The target is a DUF721 domain-containing protein from Salinivirgaceae.

Target sequence: MRRSNESSLGDLIDNWLKNHDKRSPIVKAHVVNRWEDFVGKMAARYTDYVKFDGDKLIVKMKSAVARRELEMIKTPLIEKINQEAGSEVVADIEFSS

Starting nanobody, numbered sequentially along its chain: QVQLVESGGGLAKPGGSLRLSCVATGTIFPNNLMGWYRQAPGKDRELVAEIYSDGYTNYADSVKGRFTISRDDAKNAVYLQMSDLKSEDTAVYYCNIVDIDDEGGHIVVAKYWGQGTRVTVSS

Folding the sequences together gives this model.
Amino acid sequence: MRRSNESSLGDLIDNWLKNHDKRSPIVKAHVVNRWEDFVGKMAARYTDYVKFDGDKLIVKMKSAVARRELEMIKTPLIEKINQEAGSEVVADIEFSS
Amino acid sequence: QVQLVESGGGLAKPGGSLRLSCVATGTIFPNNLMGWYRQAPGKDRELVAEIYSDGYTNYADSVKGRFTISRDDAKNAVYLQMSDLKSEDTAVYYCNIVDIDDEGGHIVVAKYWGQGTRVTVSS
């Protein structure tokens, strides 16, 4: 359980790790709710829906071009999302169209 | 159906304070996010502050140190304490709730918006 910043060790317990189950639905919902913030207005406009299935983010795009563009940046996108969420909430993104 | 009732807006002078309140009617899931957004004339709606059901908070840079978000789960309420108000804080403020439906790891959200409460900061 990590209540304070970095003293870390045996005494520093990350509330994320201790509350993983309880925080996971909230953090995942934050990701879904803020999809436009991660991908920008244009990509969000071409997004049909975003949801989670377990640790996998499911994204259906309205445009094959927009889908391909997001697939090219999948790894950096996952890293950006997890950094903003404060935990490793997204293991993978599955794009379709 | 969840409905949101905002109050506490009005006219303030620069450097003044206001406290916005938002009360949700109806049933909401234990996991949810509550927040305040604002929209100034001619601008896009922007996030001001949000608070998760576990107490984690997030603030726009423009309001850090001046605004404080809090919640009262017994009343299904969220509050925004605004201090050191500036003319750029003039906007319509909207309460937002993101209700979280978790069915075995399938996460779907429902978003609810209030009607807005006007805040005007002028001398």
């Amino acid at each position: 359980m990590r209540r304070s910043n970095e003293s870390s060790l045996g005494d520093l317990i990350d509330n994320w790790l201790k509350n993983h189950d309880k925080r996971s639905p909230i953090v995942k919902a934050h990701v879904v709710n803020r999809w436009e913030d991660f991908v920008g207005k244009m990509a969000a406009r071409y997004t049909d829906y975003v949801k989670f299935d377990g640790d996998k983010l499911i994204v259906k795009m309205k445009s094959a071009v927009a889908r391909r563009e997001l697939e090219m940046i999948k790894t950096p996108l996952i890293e950006k999302i997890n950094q903003e969420a404060g935990s490793e909430v997204v293991a993978d993104i599955e794009f379709s169209s | 159906q969840v409905q949101l009732v905002e109050s506490g807006g009005g006219l303030a002078k620069p450097g003044g304070s206001l406290r916005l309140s938002c009360v949700a009617t109806g049933t909401i899931f234990p996991n949810n996010l509550m927040g305040w957004y604002r929209q100034a004339p001619g601008k896009d709606r922007e996030l001001v502050a949000e608070i998760y059901s576990d107490g984690y908070t997030n603030y726009a840079d423009s309001v850090k140190g001046r605004f404080t978000i809090s919640r009262d789960d017994a009343k299904n309420a969220v509050y925004l304490q605004m201090s050191d108000l500036k003319s750029e804080d003039t906007a319509v403020y909207y309460c937002n709730i993101v209700d979280i439906d978790d069915e075995g790891g399938h996460i779907v959200v429902a978003k609810y918006w209030g009607q807005g409460t006007r805040v005007t900061v002028s001398s």

All structures and outcomes described here were predicted by computation and assessed at the binding interface, not measured.

## Candidate 1: I100L

The I100L variant was predicted to bind the target less tightly than the starting design, which remained the current lead. Ile100 in CDR3 had packed against the target's helical residues Pro25, Ile26 and Ala29, but with leucine no reliable binding geometry emerged. The two side chains are isomers, so the position of the branch probably mattered more than hydrophobicity.

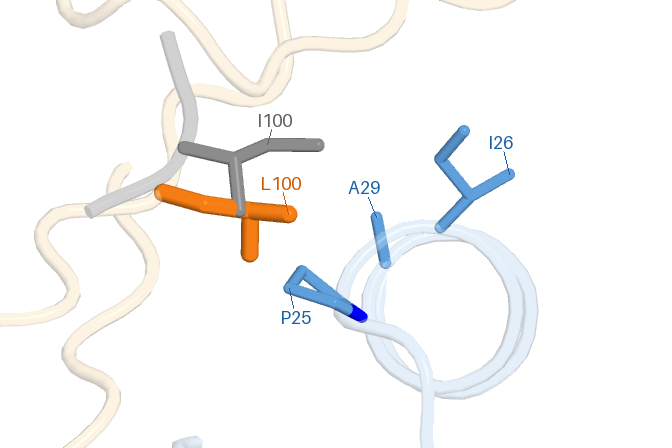
I100L beside target Pro25, Ile26 and Ala29, with the old side chain gray, the new one orange and target residues blue. The close-ups each come from a single predicted structure, whose polar contacts are dashed; the description keeps to bonds found in a majority of the models.

## Candidate 2: Y52N/Y56I

For Y52N/Y56I, predicted binding was lower. In CDR2, Tyr52 had rested against target Ile26 and His30 and hydrogen-bonded to the histidine, whereas Tyr56 had made no consistent contact. The variant could not be placed with confidence. Losing the ring at position 52 was the likelier cause, although the substitutions were not separated.

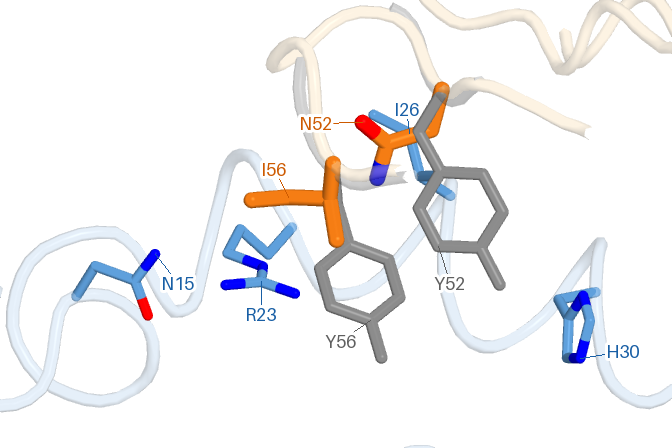
Y52N/Y56I overlaid on the earlier pose, with target Asn15, Arg23, Ile26 and His30.

## Candidate 3: S53F/Y56T

With S53F/Y56T, modelled binding deteriorated relative to the current lead. Ser53 in CDR2 had only grazed target Ile26, and the variant's placement was again uncertain. A phenyl ring may have been too bulky there, but the weak original contacts offered little explanation.

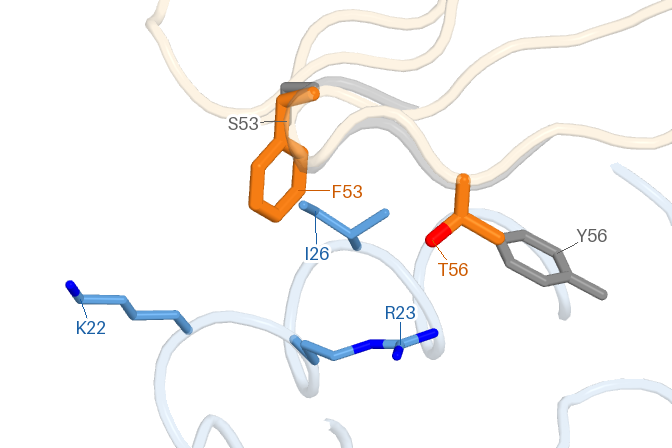
S53F/Y56T overlaid on the earlier pose, with target Lys22, Arg23 and Ile26.

## Candidate 4: V98H/I107E

The expected effect of V98H/I107E was to weaken binding. In CDR3, Val98 had packed against target Asn33. Ile107 had lain among target Pro25, Lys28, Ala29 and Phe52, sharing a backbone hydrogen bond with the last. No dependable pose was found for the variant. Burying a carboxylate in this largely nonpolar site was probably costly, though the histidine may also have contributed.

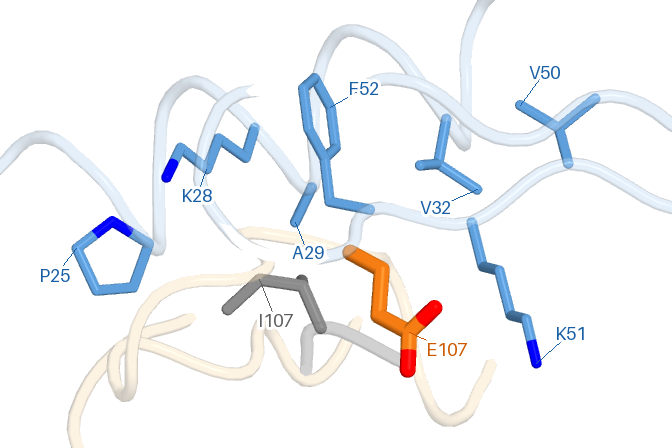
I107E overlaid on the earlier pose, with target residues including Pro25, Lys28, Ala29 and Phe52.

## Candidate 5: H106I

The H106I variant formed a tighter predicted complex and became the current lead. His106 in CDR3 had only brushed the target's strand residues Phe52 and Asp53, whereas isoleucine packed against Asp53. Beta-branched residues favor an extended backbone, which may have suited a segment running alongside a target strand.

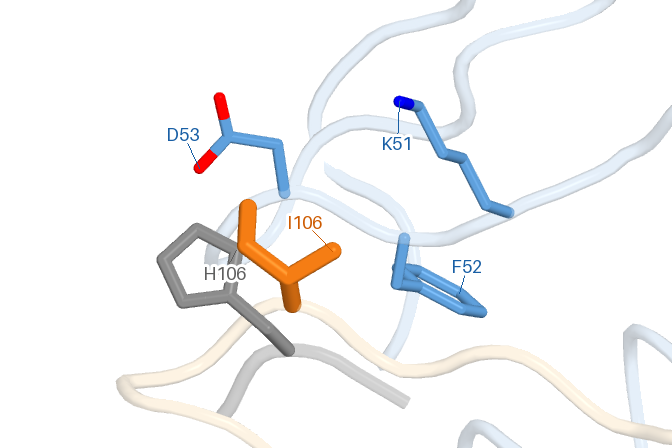
H106I with target Lys51, Phe52 and Asp53.

## Candidate 6: L33I/D99N/I107V

For L33I/D99N/I107V, computed binding was higher, and all three substitutions were carried forward. Val107 retained the isoleucine's packing and its backbone bond to target Phe52. Binder residue 33, in CDR1, still made only glancing contact with target Asn33, and residue 99 in CDR3 had no lasting partner before or after. Packing was lost between binder Asn58 and target Leu12, and between binder Val98 and target Asn33. The contacts did not explain the gain.

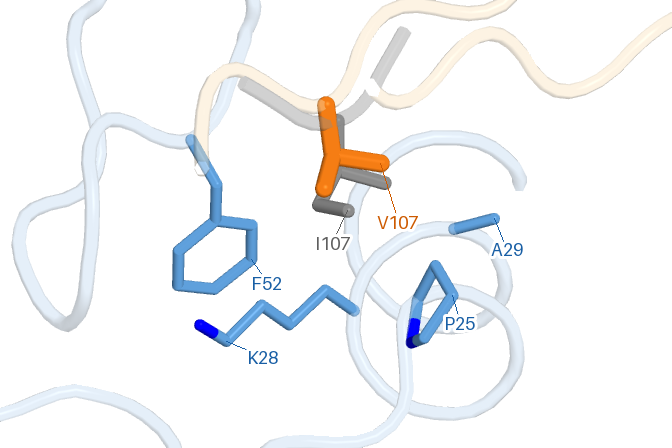
I107V with target Pro25, Lys28, Ala29 and Phe52.

## Candidate 7: N31L/V108T

With N31L/V108T, predicted binding improved, and this candidate took over as the current lead. Asn31 in CDR1 had packed against target Ile26 alone, while leucine reached Pro25 as well. Thr108 in CDR3 preserved the valine's contact with target Lys51, and binder Asp54 gained a hydrogen bond to target Trp16. Better coverage of the nonpolar patch by leucine was a plausible explanation, though neither substitution was tested alone.

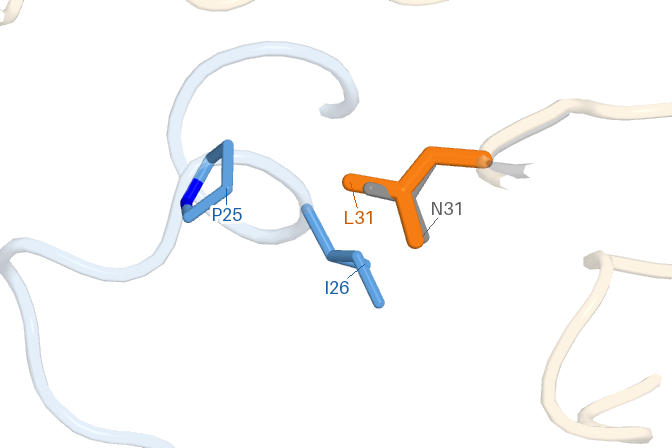
N31L with target Pro25 and Ile26.

## Candidate 8: Y56G/V109L

The modelled effect of Y56G/V109L was to strengthen binding, so both substitutions were kept. By this stage, binder Tyr56 packed against target Ile13 and Trp16 and hydrogen-bonded to the Ile13 backbone. Glycine gave up these contacts, and the bond from binder Asp54 to Trp16 also disappeared. In CDR3, the longer Leu109 kept the valine's contacts with target Ala29 and Val32 and added Asn33.

Elsewhere, framework Leu47 gained packing against target Arg34, CDR2 Glu50 formed a hydrogen bond to target Asn33, and binder Tyr52 packed against target His30. A closer fit along this helix appeared to outweigh the lost contacts.

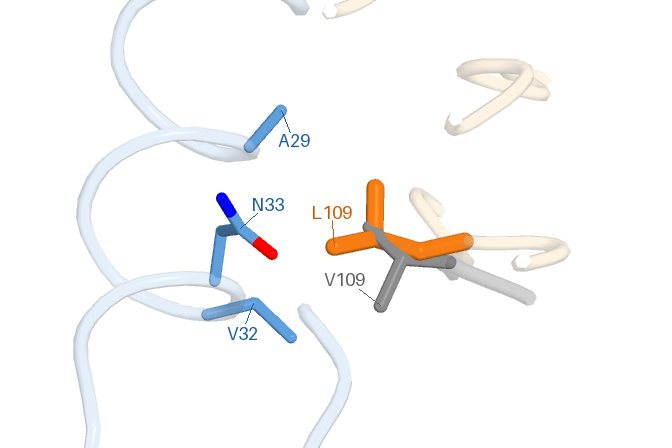
V109L with target Ala29, Val32 and Asn33.

## Candidate 9: I106H/V107I/L109V

The I106H/V107I/L109V variant was predicted to bind far less tightly than the current lead. These substitutions restored the starting residues at three CDR3 positions. His106 and Ile107 kept the same target partners as the residues they replaced, but Val109 fell short of target Asn33. Binder Ile33, which had come to pack against Asn33, and Glu50 also lost that residue, and Leu47 lost target Arg34. The helix contacts thus seemed interdependent, although undoing the favorable H106I may have added to the cost.

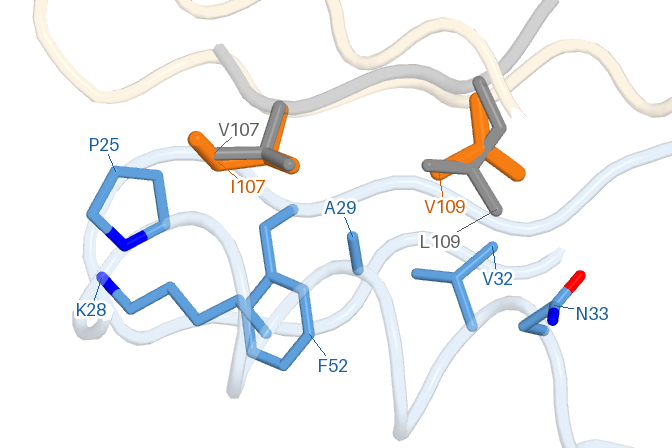
V107I/L109V with target Pro25, Lys28, Ala29, Val32, Asn33 and Phe52.

## Candidate 10: I33A/V98N

For I33A/V98N, expected binding was much lower. Alanine at binder position 33 no longer held contact with target Asn33. Asn98 hydrogen-bonded to that residue, which Val98 had scarcely reached, and the nanobody shifted on the target. The new bond apparently could not compensate, perhaps because polar groups must shed bound water before pairing.

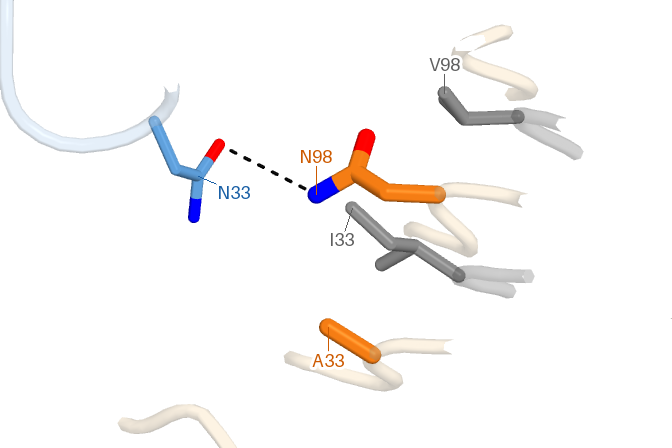
I33A/V98N with target Asn33.

## Candidate 11: D102R

With D102R, computed binding deteriorated sharply. Asp102 in CDR3 had packed against target Pro25, and arginine left no credible pose. The substitution both lengthened the side chain and reversed its charge near a lysine- and arginine-rich stretch of the target. Crowding, repulsion or a change in loop shape could each have been responsible.

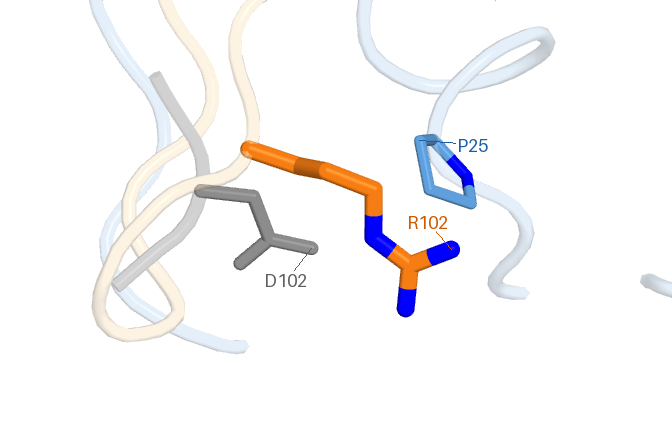
D102R with target Pro25.

## Candidate 12: V98L/I106W/V107L

The predicted effect of V98L/I106W/V107L was to weaken binding greatly. Leu98 packed against target Asn33, Trp106 spread beyond target Asp53 to Lys51 and Phe52, and Leu107 kept the valine's contacts. However, the nanobody moved, losing the Ile33 contact with target Asn33 as well as the Tyr37 hydrogen bond and Leu47 packing that linked its framework to target Arg34. The added CDR3 bulk may have levered it away from the helix.

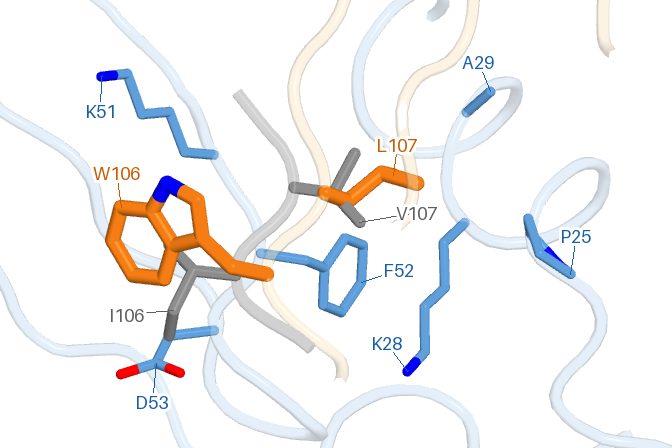
I106W/V107L with target Pro25, Lys28, Ala29, Lys51, Phe52 and Asp53.

## Candidate 13: I33Q

The I33Q variant formed a weaker modelled complex than the current lead. Glutamine made only marginal contact with target Asn33, where isoleucine had packed. Binder Glu50 also lost its hydrogen bond to Asn33, and Leu47 its contact with target Arg34. A compact, branched side chain seemed to support this region better than a flexible amide, even opposite a polar residue.

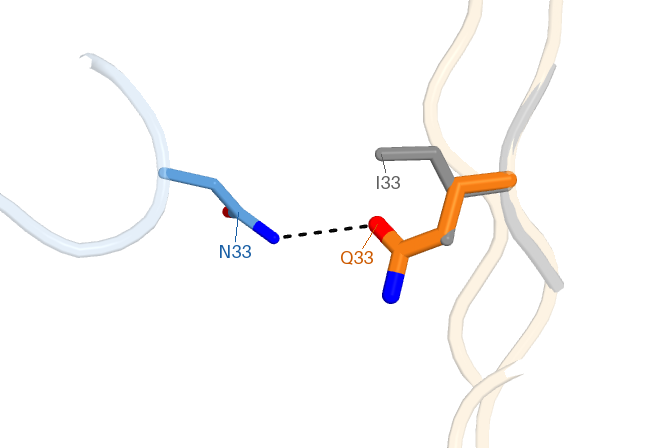
I33Q with target Asn33, the old binder overlaid on the new pose.

## Candidate 14: Y52M

For Y52M, predicted binding was lower. Methionine preserved the tyrosine's packing against target Ile26 and His30 but not its hydrogen bond to His30. The salt bridge from framework Asp44 to target Lys41 was also lost. Nonpolar contact alone appeared insufficient at this position.

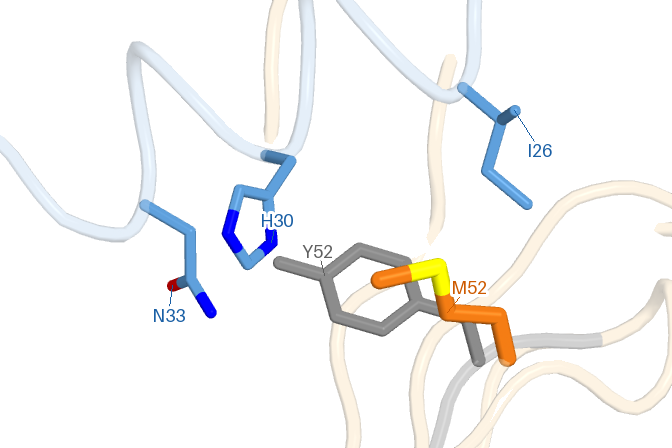
Y52M with target Ile26, His30 and Asn33.

## Candidate 15: L31I/D102L

With L31I/D102L, expected binding fell well below that of the current lead. Binder Leu31 had covered target Pro25 and Ile26, and binder Asp102 had also touched Pro25. The variant yielded no trustworthy pose. Since arginine at position 102 had behaved similarly, loss of the aspartate was a reasonable suspect, but altered branching at position 31 could not be excluded.

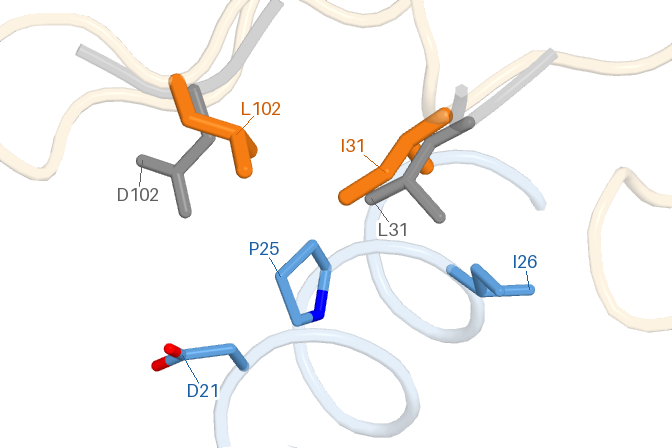
L31I/D102L with target Asp21, Pro25 and Ile26.

## Candidate 16: Y52L

The computed effect of Y52L was to weaken binding. Leucine packed against target Trp16 and Ile26 but lost His30 altogether. Binder Glu50 switched its hydrogen bond from target Asn33 to His30, and binder Val107 gained contact with target Ala29. Together with the asparagine and methionine variants, this suggested that position 52 needed tyrosine's combination of a broad ring and a hydrogen-bonding group.

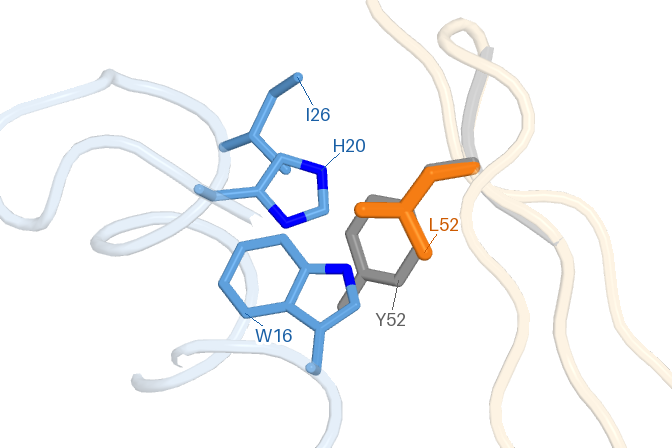
Y52L with target Trp16, His20 and Ile26, the old binder overlaid on the new pose.

## Candidate 17: N58K/L109V

The N58K/L109V variant was predicted to bind less tightly than the current lead. In CDR2, Asn58 had lightly touched target Arg34. Lysine formed a salt bridge with target Glu84 but also brought a positive charge close to that arginine. Val109 again failed to reach target Asn33, although binder Lys111 gained packing there. Either the repulsion or the shorter side chain could have explained the decline.

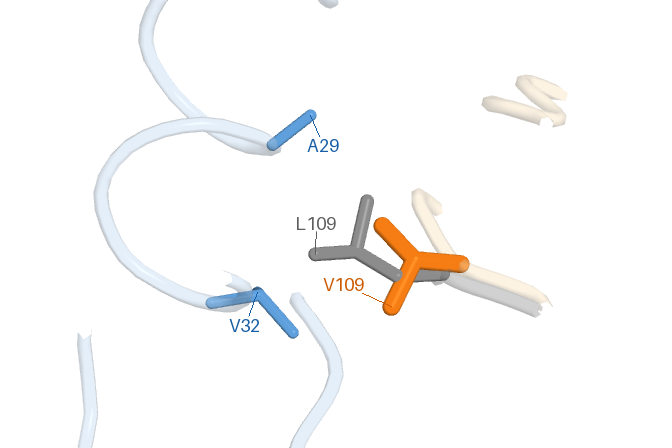
L109V with target Ala29 and Val32, the old binder overlaid on the new pose.

## Candidate 18: E50T/N58W

For E50T/N58W, modelled binding was far lower. Binder Glu50 had hydrogen-bonded to target Asn33 and formed a salt bridge with Arg34, whereas threonine merely skimmed target Leu12. Trp58 found no stable partner. The nanobody shifted, and its framework lost the Tyr37 and Leu47 contacts with Arg34 and the Asp44 salt bridge to target Lys41. Glu50 was probably an anchor, though the bulky tryptophan may have shared the blame.

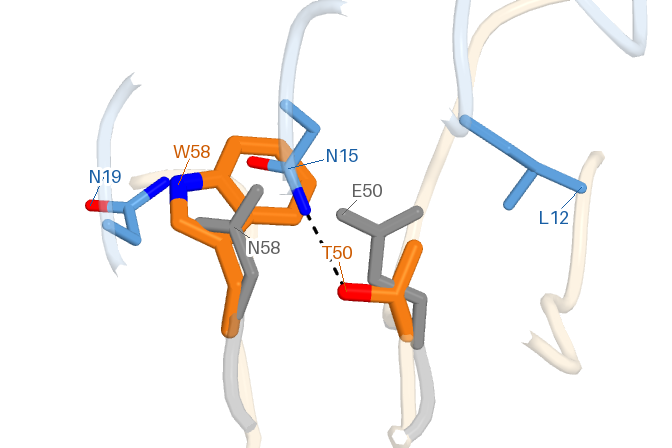
E50T/N58W with target Leu12, Asn15 and Asn19, the old binder overlaid on the new pose.

## The resulting design

Candidate 8 was the best overall, carrying N31L/L33I/Y56G/D99N/H106I/I107V/V108T/V109L. Its interface was modelled with confidence, and its predicted binding was far stronger than that of the starting design.

Final sequence: QVQLVESGGGLAKPGGSLRLSCVATGTIFPLNIMGWYRQAPGKDRELVAEIYSDGGTNYADSVKGRFTISRDDAKNAVYLQMSDLKSEDTAVYYCNIVNIDDEGGIVTLAKYWGQGTRVTVSS

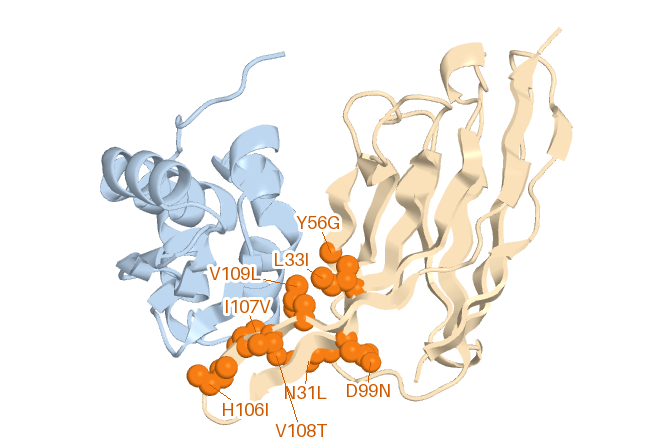
The final complex, with the target pale blue, the binder pale orange and side chains that differ from the start as orange spheres.

## What the target wants from a binder

The predictions favored moderately sized aliphatic side chains along the target's helical surface from Pro25 to Asn33: Leu31 over Pro25 and Ile26, Ile100 against Ala29, Ile33 against Asn33, and Leu109 spanning Ala29, Val32 and Asn33. Beside the target's strand, they favored compact, beta-branched residues at binder positions 106 to 108, with backbone hydrogen bonds from Val107 to target Phe52 and from Gly105 to target Gly54.

The preferred polar contacts were specific. Binder Tyr52 both packed against and hydrogen-bonded to target His30, Glu50 bridged target Asn33 and Arg34, and Lys111 also bonded to Asn33. From the framework, Tyr37 and Leu47 held target Arg34, while Asp44 paired with target Lys41 and Arg45. Binder Asp102, against target Pro25, was best left unchanged.

Single substitutions argued against leucine at binder position 100, glutamine at 33, arginine at 102, and methionine or leucine at 52. Combined substitutions suggested, less certainly, avoiding charge at 107, added bulk in CDR3 at 98 and 106, a shorter side chain at 109, and loss of the acid at 50. In the later candidates, new contacts did not improve predicted binding when they came at the expense of the network around target Asn33 and Arg34.